Student: The target is a cupin from Pseudomonadota, possibly a single domain of it: MLLPHITTDEHGHSLLGEVDLNMEPLGGFGGRDATYFRRIQAATQDVEYWRIGHALPGHFVDFAPTGASTFFAVFSGQMHMTVSNGESVQLARGDMMLAQDIAGQGHMTRFIGQEPCTYLMITMPGGFK

The starting binder is a nanobody, numbered sequentially along its chain: QVQLQESGGGLVQTGGSLRLSCKASGRTSSIYAVAWSRQAPGKQREFVASIRWNGNTKYYSGSVKGRFTVSRDNAKETVYLQMNDLKPEDSAVYYCAATTGRVRRYALEKYGYWGRGTQVTVSS

The predicted pose of the binder on its target:
């Protein structure tokens, strides 16, 4: 499962890439192939805290670093994230991403569309495994 | 197998708009993502935008700077590229491509299915 991924280069500029969650089969039951049941991320993540964000359409957060590795999941509305070189990614309901632009210029976020954006933020001070 | 057909290209004046369509057929349930790319004469093909087939994640190149919007109509199995505020440097053959595997957005060489392209010409 590839997610949008924001990092910082050696010059302090943010970069847009992708990260693979490395999903593994979880369990077999009664001799059935585990691929019939479910898959789970191979690595366990250390979480400091999580919060729910709620942003109205048109809200804008100028370029800023995240301060810590942060996972985002979108429940409704749309967010548009732009990195230092002008590349961007747009997320909506069911989308997830990992921001690891902890220092440097960071990224810009616009909340777009016609409905509020409700999203989950998970802070991982030890990084992403 | 997946087949792709682009349409909607043409001649437009600077500042104008076009909407390109990419109709998918065949085993469309196997599609992971659709990407738009473009190639001008004498230049290398470049990534423009992409969209997940069964999701809402959209990627854009810096060269389009918020002027282009990619979208999908699942009922019509069609991906669109809305191009606004067109400039002469946007003139190119535009291609849609599909991948059935998990492929990074810029890895166009790993997209296995390609349309024949549609010409976009932006006049001054």
């Amino acid at each position: 499962m590839l997610l949008p991924h924001i990092t910082t280069d050696e010059h302090g500029h943010s970069l847009l890439g992708e990260v693979d969650l490395n999903m593994e089969p979880l369990g077999g039951f009664g001799g059935r192939d585990a691929t019939y049941f479910r898959r789970i991320q191979a690595a366990t993540q250390d979480v400091e805290y999580w919060r729910i964000g709620h942003a109205l359409p048109g809200h804008f957060v100028d370029f800023a670093p995240t301060g810590a590795s942060t996972f985002f999941a979108v429940f409704s509305g749309q967010m548009h994230m732009t990195v230092s070189n002008g590349e961007s990614v747009q997320l909506a309901r069911g989308d997830m991403m990992l921001a690891q632009d902890i220092a440097g210029q960071g990224h810009m976020t616009r909340f777009i569309g016609q409905e509020p954006c409700t999203y989950l933020m998970i802070t991982m001070p030890g990084g992403f495994k | 197998q997946v087949q792709l057909q682009e349409s909607g290209g043409g001649l437009v004046q600077t500042g104008g708009s076009l909407r390109l369509s990419c109709k998918a057929s065949g085993r469309t349930s196997s599609i992971y993502a659709v990407a738009w790319s473009r190639q001008a004469p004498g230049k290398q093909r470049e990534f423009v935008a992409s969209i997940r087939w069964n999701g809402n994640t959209k990627y854009y190149s810096g060269s389009v700077k918020g002027r282009f919007t990619v979208s999908r109509d699942n009922a019509k199995e069609t991906v669109y590229l809305q191009m606004n505020d067109l400039k002469p440097e946007d003139s190119a053959v535009y291609y849609c491509a599909a991948t059935t595997g998990r492929v990074r957005r810029y890895a166009l060489e790993k997209y296995g299915y390609w349309g024949r392209g549609t010409q976009v010409t932006v006049s001054s």

Where do they meet?

Tutor: Mainly along the target's strands, at L2 to P4, L16 to D20 and the stretch from E87 to D95. The nanobody brings CDR2, CDR3 and framework residue Y60. All structures and outcomes here are computed, with no experimental confirmation.

Student: The first trial combines R52K and R105L. In CDR2, R52 hydrogen-bonds to the target's L2 backbone. In CDR3, R105 lies against target L16, hydrogen-bonds to L16 and E18, and forms salt bridges with E18 and E87. Would the pair tighten or loosen the predicted grip?

Tutor: Loosen it greatly. The model finds no reliable docking arrangement. Lost polar contacts may be responsible, but we cannot tell which mutation matters more.

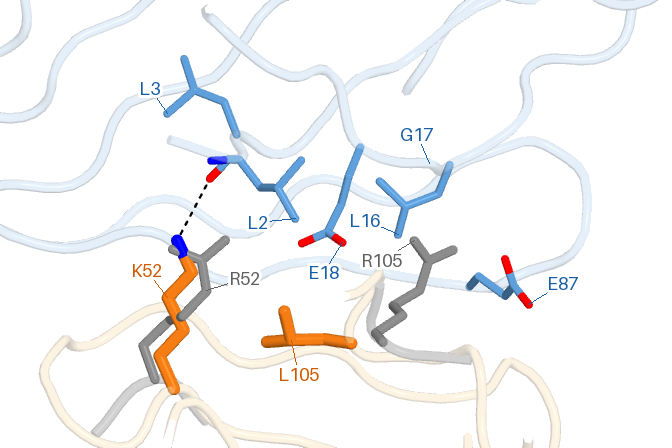
R52K and R105L near target L2, L16, E18 and E87, with old side chains gray, new ones orange and target residues blue. Dashes in these pictures mark polar contacts in a single prediction; some don't hold up in repeat predictions, and the text doesn't count them.

Student: The binder's R102, in CDR3, forms a salt bridge with target D20. Does R102E hurt predicted binding?

Tutor: No, it helps greatly, and this becomes the parent sequence. E102 hydrogen-bonds to the backbone of target M1. An acid may suit the start of the target chain better than arginine does, despite giving up the salt bridge.

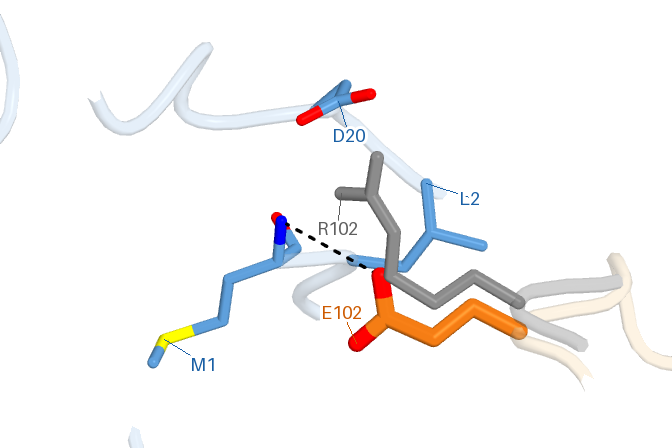
R102E with target M1, L2 and D20.

Student: In CDR1, Y32 only grazes target L2. Is Y32T tolerated without loss of predicted affinity?

Tutor: No, much is lost, so the parent sequence stays. T32 makes no consistent target contact. Elsewhere, the binder's R52 and Y59 gain bonds to target E18, while R105 loses its salt bridge there and E102 its bond to M1. Perhaps the tyrosine supports the binding loops, since its direct contact explains little.

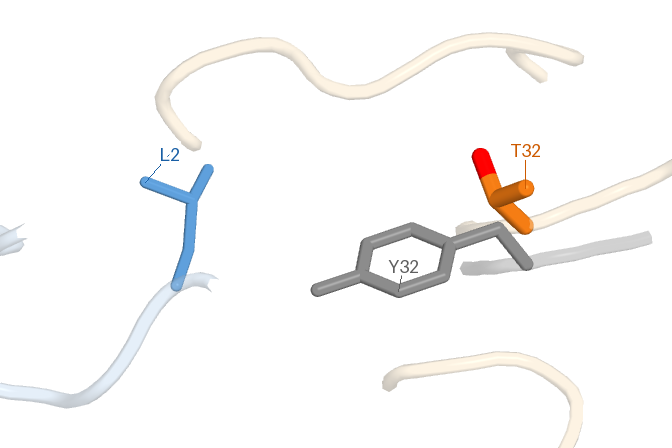
Y32T beside target L2.

Student: Now take K58L with R105Y. K58, in CDR2, rests against target Q90 and pairs with it backbone to backbone. R105 still engages L16, E18 and E87. Would the modelled grip tighten or loosen?

Tutor: Tighten, and both mutations enter the parent sequence. L58 keeps the Q90 contacts. Y105 gives up the salt bridges but retains the hydrogen bonds and lies across target L16, G17 and E18. The binder's R52 and Y59 gain bonds to E18 as R104 lets go of it. A flat ring may suit this strand, though this trial alone cannot divide the credit.

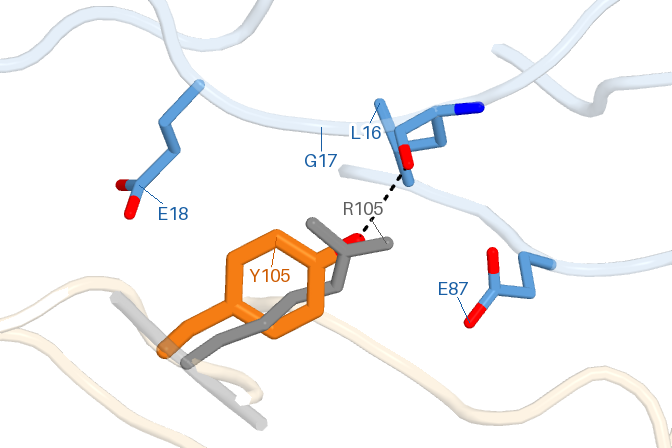
R105Y with target L16, G17, E18 and E87.

Student: N56, in CDR2, touches target A92 and hydrogen-bonds to the R93 backbone. Does N56F hurt binding in the model?

Tutor: No, predicted binding is essentially unchanged, and the parent sequence keeps N56. F56 sits against A92 without the hydrogen bond, so that bond seems dispensable, or the ring compensates.

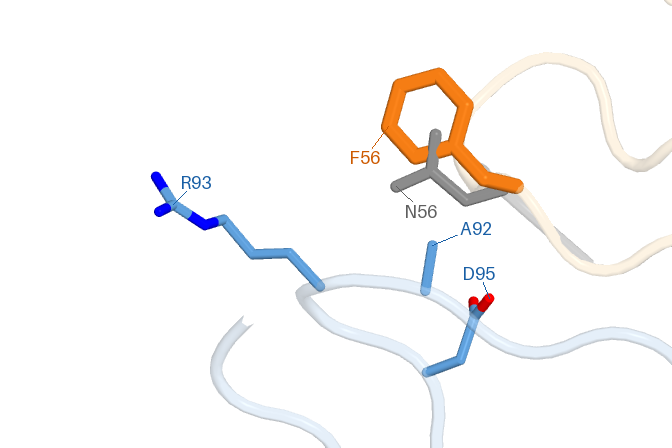
N56F with target A92, R93 and D95.

Student: Its neighbor T57 hydrogen-bonds to target D95 through both backbone and side chain. Is T57I tolerated without loss of predicted affinity?

Tutor: Yes, and it even improves, so I57 joins the parent sequence. The hydrogen bonds go, and isoleucine nestles against target P4 and D95. It keeps threonine's branched shape, and nonpolar contact with the proline ring probably outweighs the lost bonds.

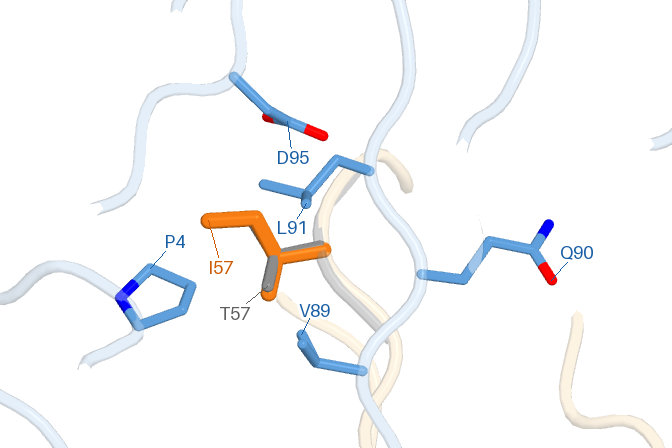
T57I among target P4, V89, Q90, L91 and D95.

Student: L58K restores the lysine where leucine now touches target Q90 and pairs with its backbone. Tighter or looser in the prediction?

Tutor: Neither, likely, and L58 stays. K58 makes the same Q90 contacts, although the binder's E102 eases away from target M1, L2 and the like-charged D20. Either residue can supply a backbone pairing. This suggests that R105Y drove the earlier joint gain.

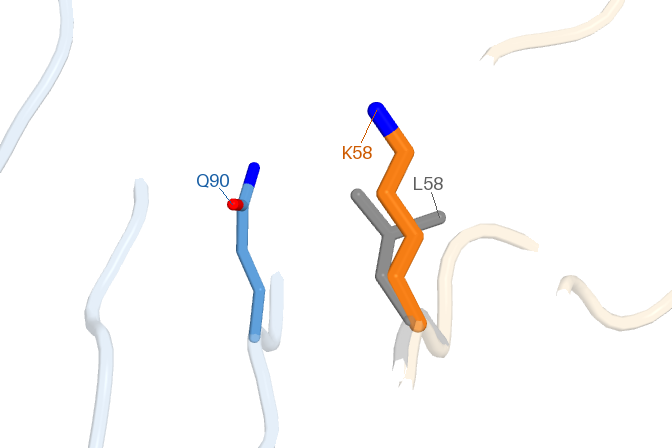
L58K beside target Q90.

Student: What about Y59L with V103L? Y59, in CDR2, contacts target P4, L16, E18 and V89 and hydrogen-bonds to E18. V103, in CDR3, brushes L2 and E18. Does the pair hurt predicted binding?

Tutor: Yes, severely. No convincing complex emerges, and neither mutation is kept. I suspect that leucine cannot cover the patch the tyrosine fills, but V103L could contribute too.

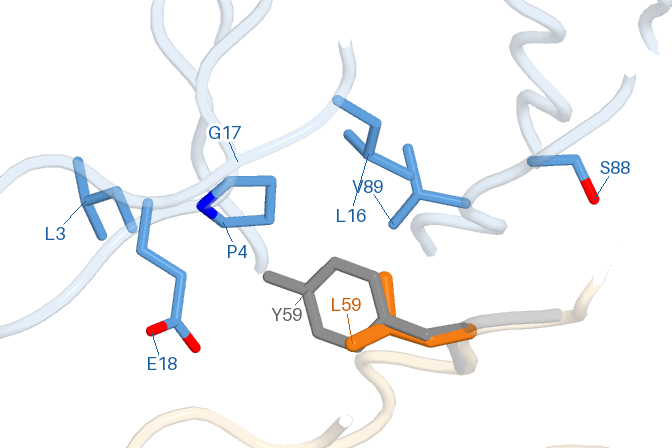
Y59L with target residues including P4, L16, E18 and V89.

Student: Is V103T alone tolerated, by prediction, given how lightly the valine touches target L2 and E18?

Tutor: Yes, with computed affinity about the same, and the parent sequence keeps valine. T103 is just as peripheral, so a similarly sized polar residue probably has little to disturb.

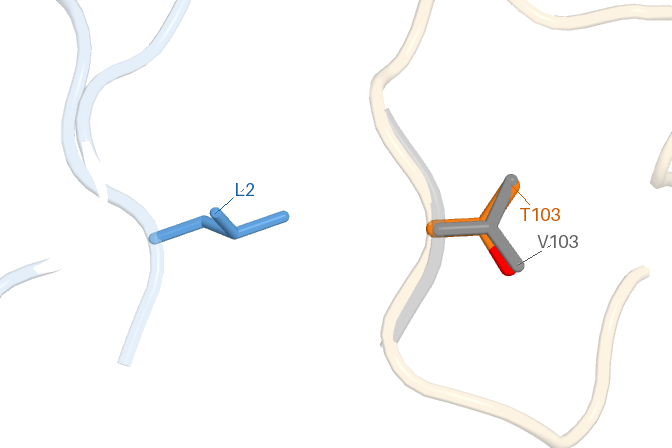
V103T near target L2.

Student: Consider L58T with Y59K. L58 pairs with target Q90, and Y59 spans P4, L16, E18 and V89. Would these tighten or loosen the predicted hold?

Tutor: Loosen it sharply, leaving no dependable binding geometry, so both are dropped. Lysine could in principle pair with E18, but it plausibly makes a poor cover for the nonpolar residues alongside. L58T's share is unknown.

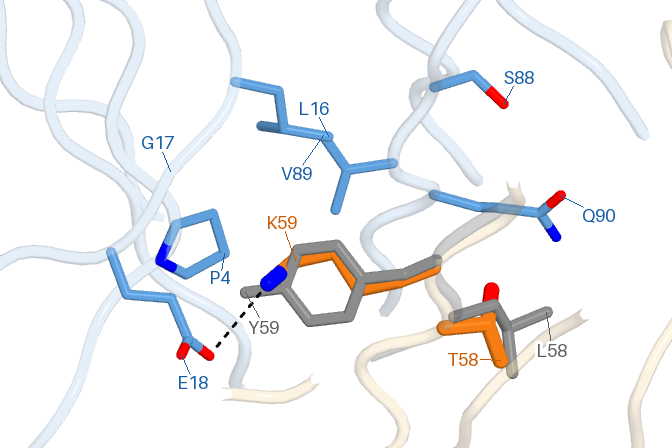
L58T and Y59K with target residues including P4, L16, E18, V89 and Q90.

Student: In the current parent sequence, N56 bonds to the target's R93 backbone and leans on D95. Does N56I hurt predicted binding?

Tutor: Yes, it does, and N56 stays. I56 touches A92 instead, while the binder's R104 regains contact with target E18. Phenylalanine lost the R93 bond without penalty, so that loss is not enough to explain this. Isoleucine's branching near the backbone may fit the loop poorly.

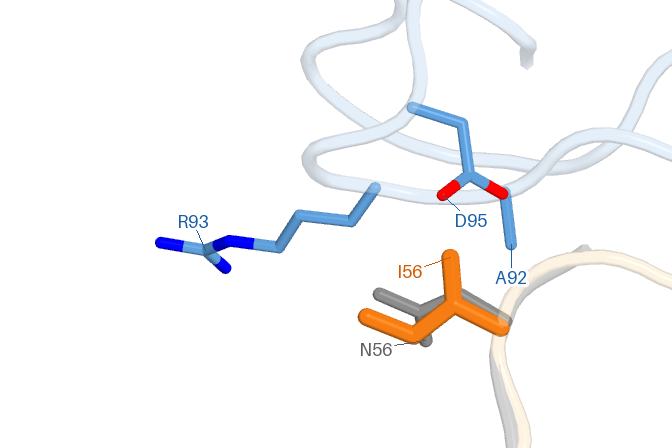
N56I with target A92, R93 and D95.

Student: Is Y59W tolerated without loss of predicted affinity? It changes the ring that covers target P4, L16, E18 and V89 and bonds to E18.

Tutor: No, some is lost, and tyrosine stays. W59 covers the same residues but makes no hydrogen bond to E18. The binder's I57 picks up target L91, and R104 touches E18, without making up the difference. The missing hydroxyl or the added bulk could be the cause.

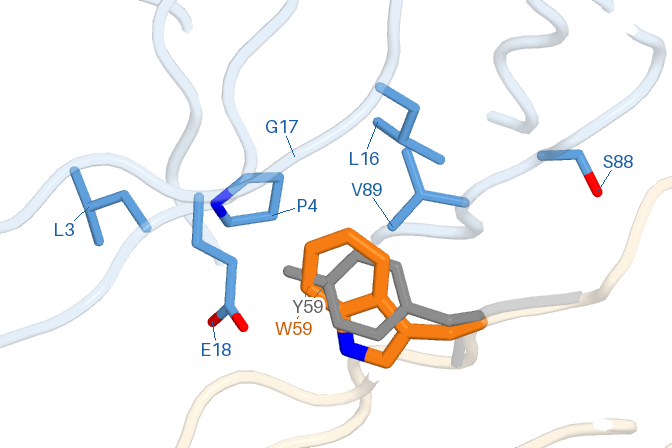
Y59W with target residues including P4, L16, E18 and V89.

Student: Take Y32M with L58R. Y32 skims target L2, and L58 lies against Q90, paired with its backbone. Would the computed grip tighten or loosen?

Tutor: Loosen, so the parent sequence is unchanged. R58 preserves the Q90 contacts, but M32 has no lasting hold on the target. The binder's R52 loses its bond to L2, while N56 gains one to D95. Since lysine is tolerated at 58 and Y32T was costly, Y32M is the likelier cause, though it is not isolated.

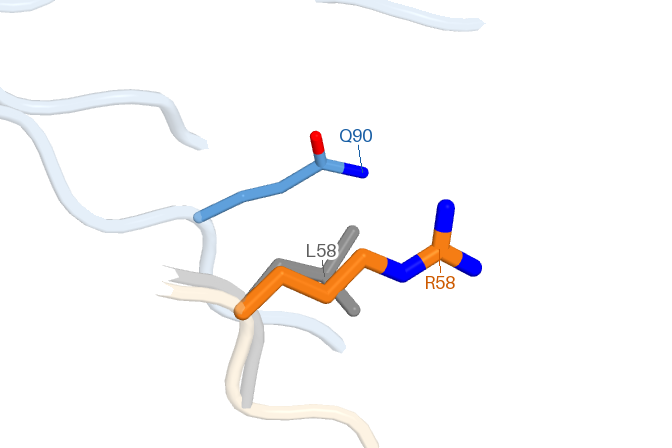
L58R beside target Q90.

Student: R52 bonds to the target's L2 backbone and now forms a salt bridge with E18. Does R52D hurt predicted binding?

Tutor: Yes, badly, and R52 stays. The model cannot place this variant with confidence. Aspartate is probably too short to reach L2, and it would bring negative charge toward E18.

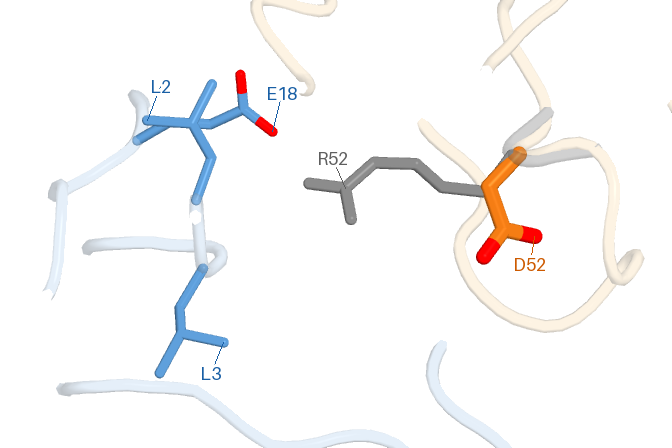
R52D laid onto the earlier design's pose, with target L2, L3 and E18.

Student: Is Y59N tolerated in the model? A small polar side chain replaces the tyrosine on target P4, L16, E18 and V89.

Tutor: No, predicted affinity falls steeply, and it is not kept. N59 touches only V89, and the binder's Y105 loses its bond to the L16 backbone. Together with the milder loss from tryptophan, this suggests that the patch needs a broad ring, preferably with tyrosine's hydroxyl.

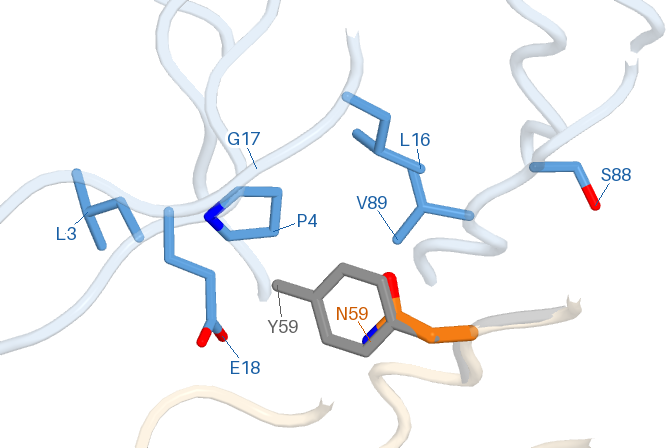
Y59N with target residues including P4, L16, E18 and V89.

Student: N56Q lengthens the amide that bonds to the target's R93 backbone and touches D95. Would it tighten or loosen the predicted grip?

Tutor: Neither, likely, so N56 remains. Q56 keeps the R93 bond, adds one to D95 and touches A92, while the binder's E102 loses some contact with target M1. The added contacts bring no evident net benefit.

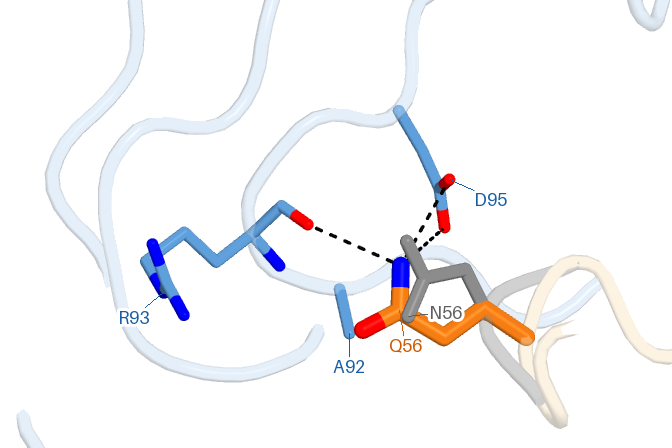
N56Q with target A92, R93 and D95.

Student: Which design comes out best overall?

Tutor: The one carrying T57I, K58L, R102E and R105Y. It is predicted to bind far better than the starting nanobody, with a confidently modelled interface. Its sequence is: QVQLQESGGGLVQTGGSLRLSCKASGRTSSIYAVAWSRQAPGKQREFVASIRWNGNILYYSGSVKGRFTVSRDNAKETVYLQMNDLKPEDSAVYYCAATTGEVRYYALEKYGYWGRGTQVTVSS

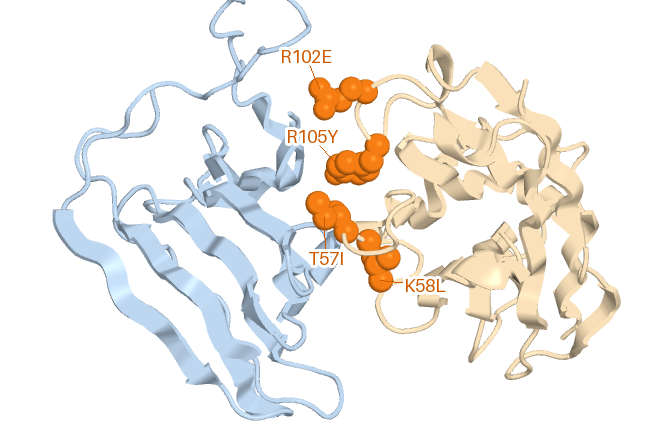
The final complex, with the target pale blue, the binder pale orange and side chains that differ from the start as orange spheres.

Student: So what does this target want from a binder?

Tutor: In CDR2, the predictions favor tyrosine at 59, covering target P4, L16 and V89 and bonding to E18. They also favor arginine at 52, reaching L2 and E18, and nonpolar isoleucine at 57 against P4. Binder positions 58 and 60 pair with the target backbone at Q90 and S88, and leucine or lysine serves at 58.

In CDR3, they favor glutamate at 102 near target M1 and, probably, tyrosine at 105 along L16 to E18. Both replace arginines, so this acidic site does not simply reward positive charge. Binder positions 56 and 103 allow some variation, but offered no gain. The predictions argue against an acid at 52, isoleucine at 56, smaller or bulkier replacements at 59, and removing Y32 merely because it makes so little contact.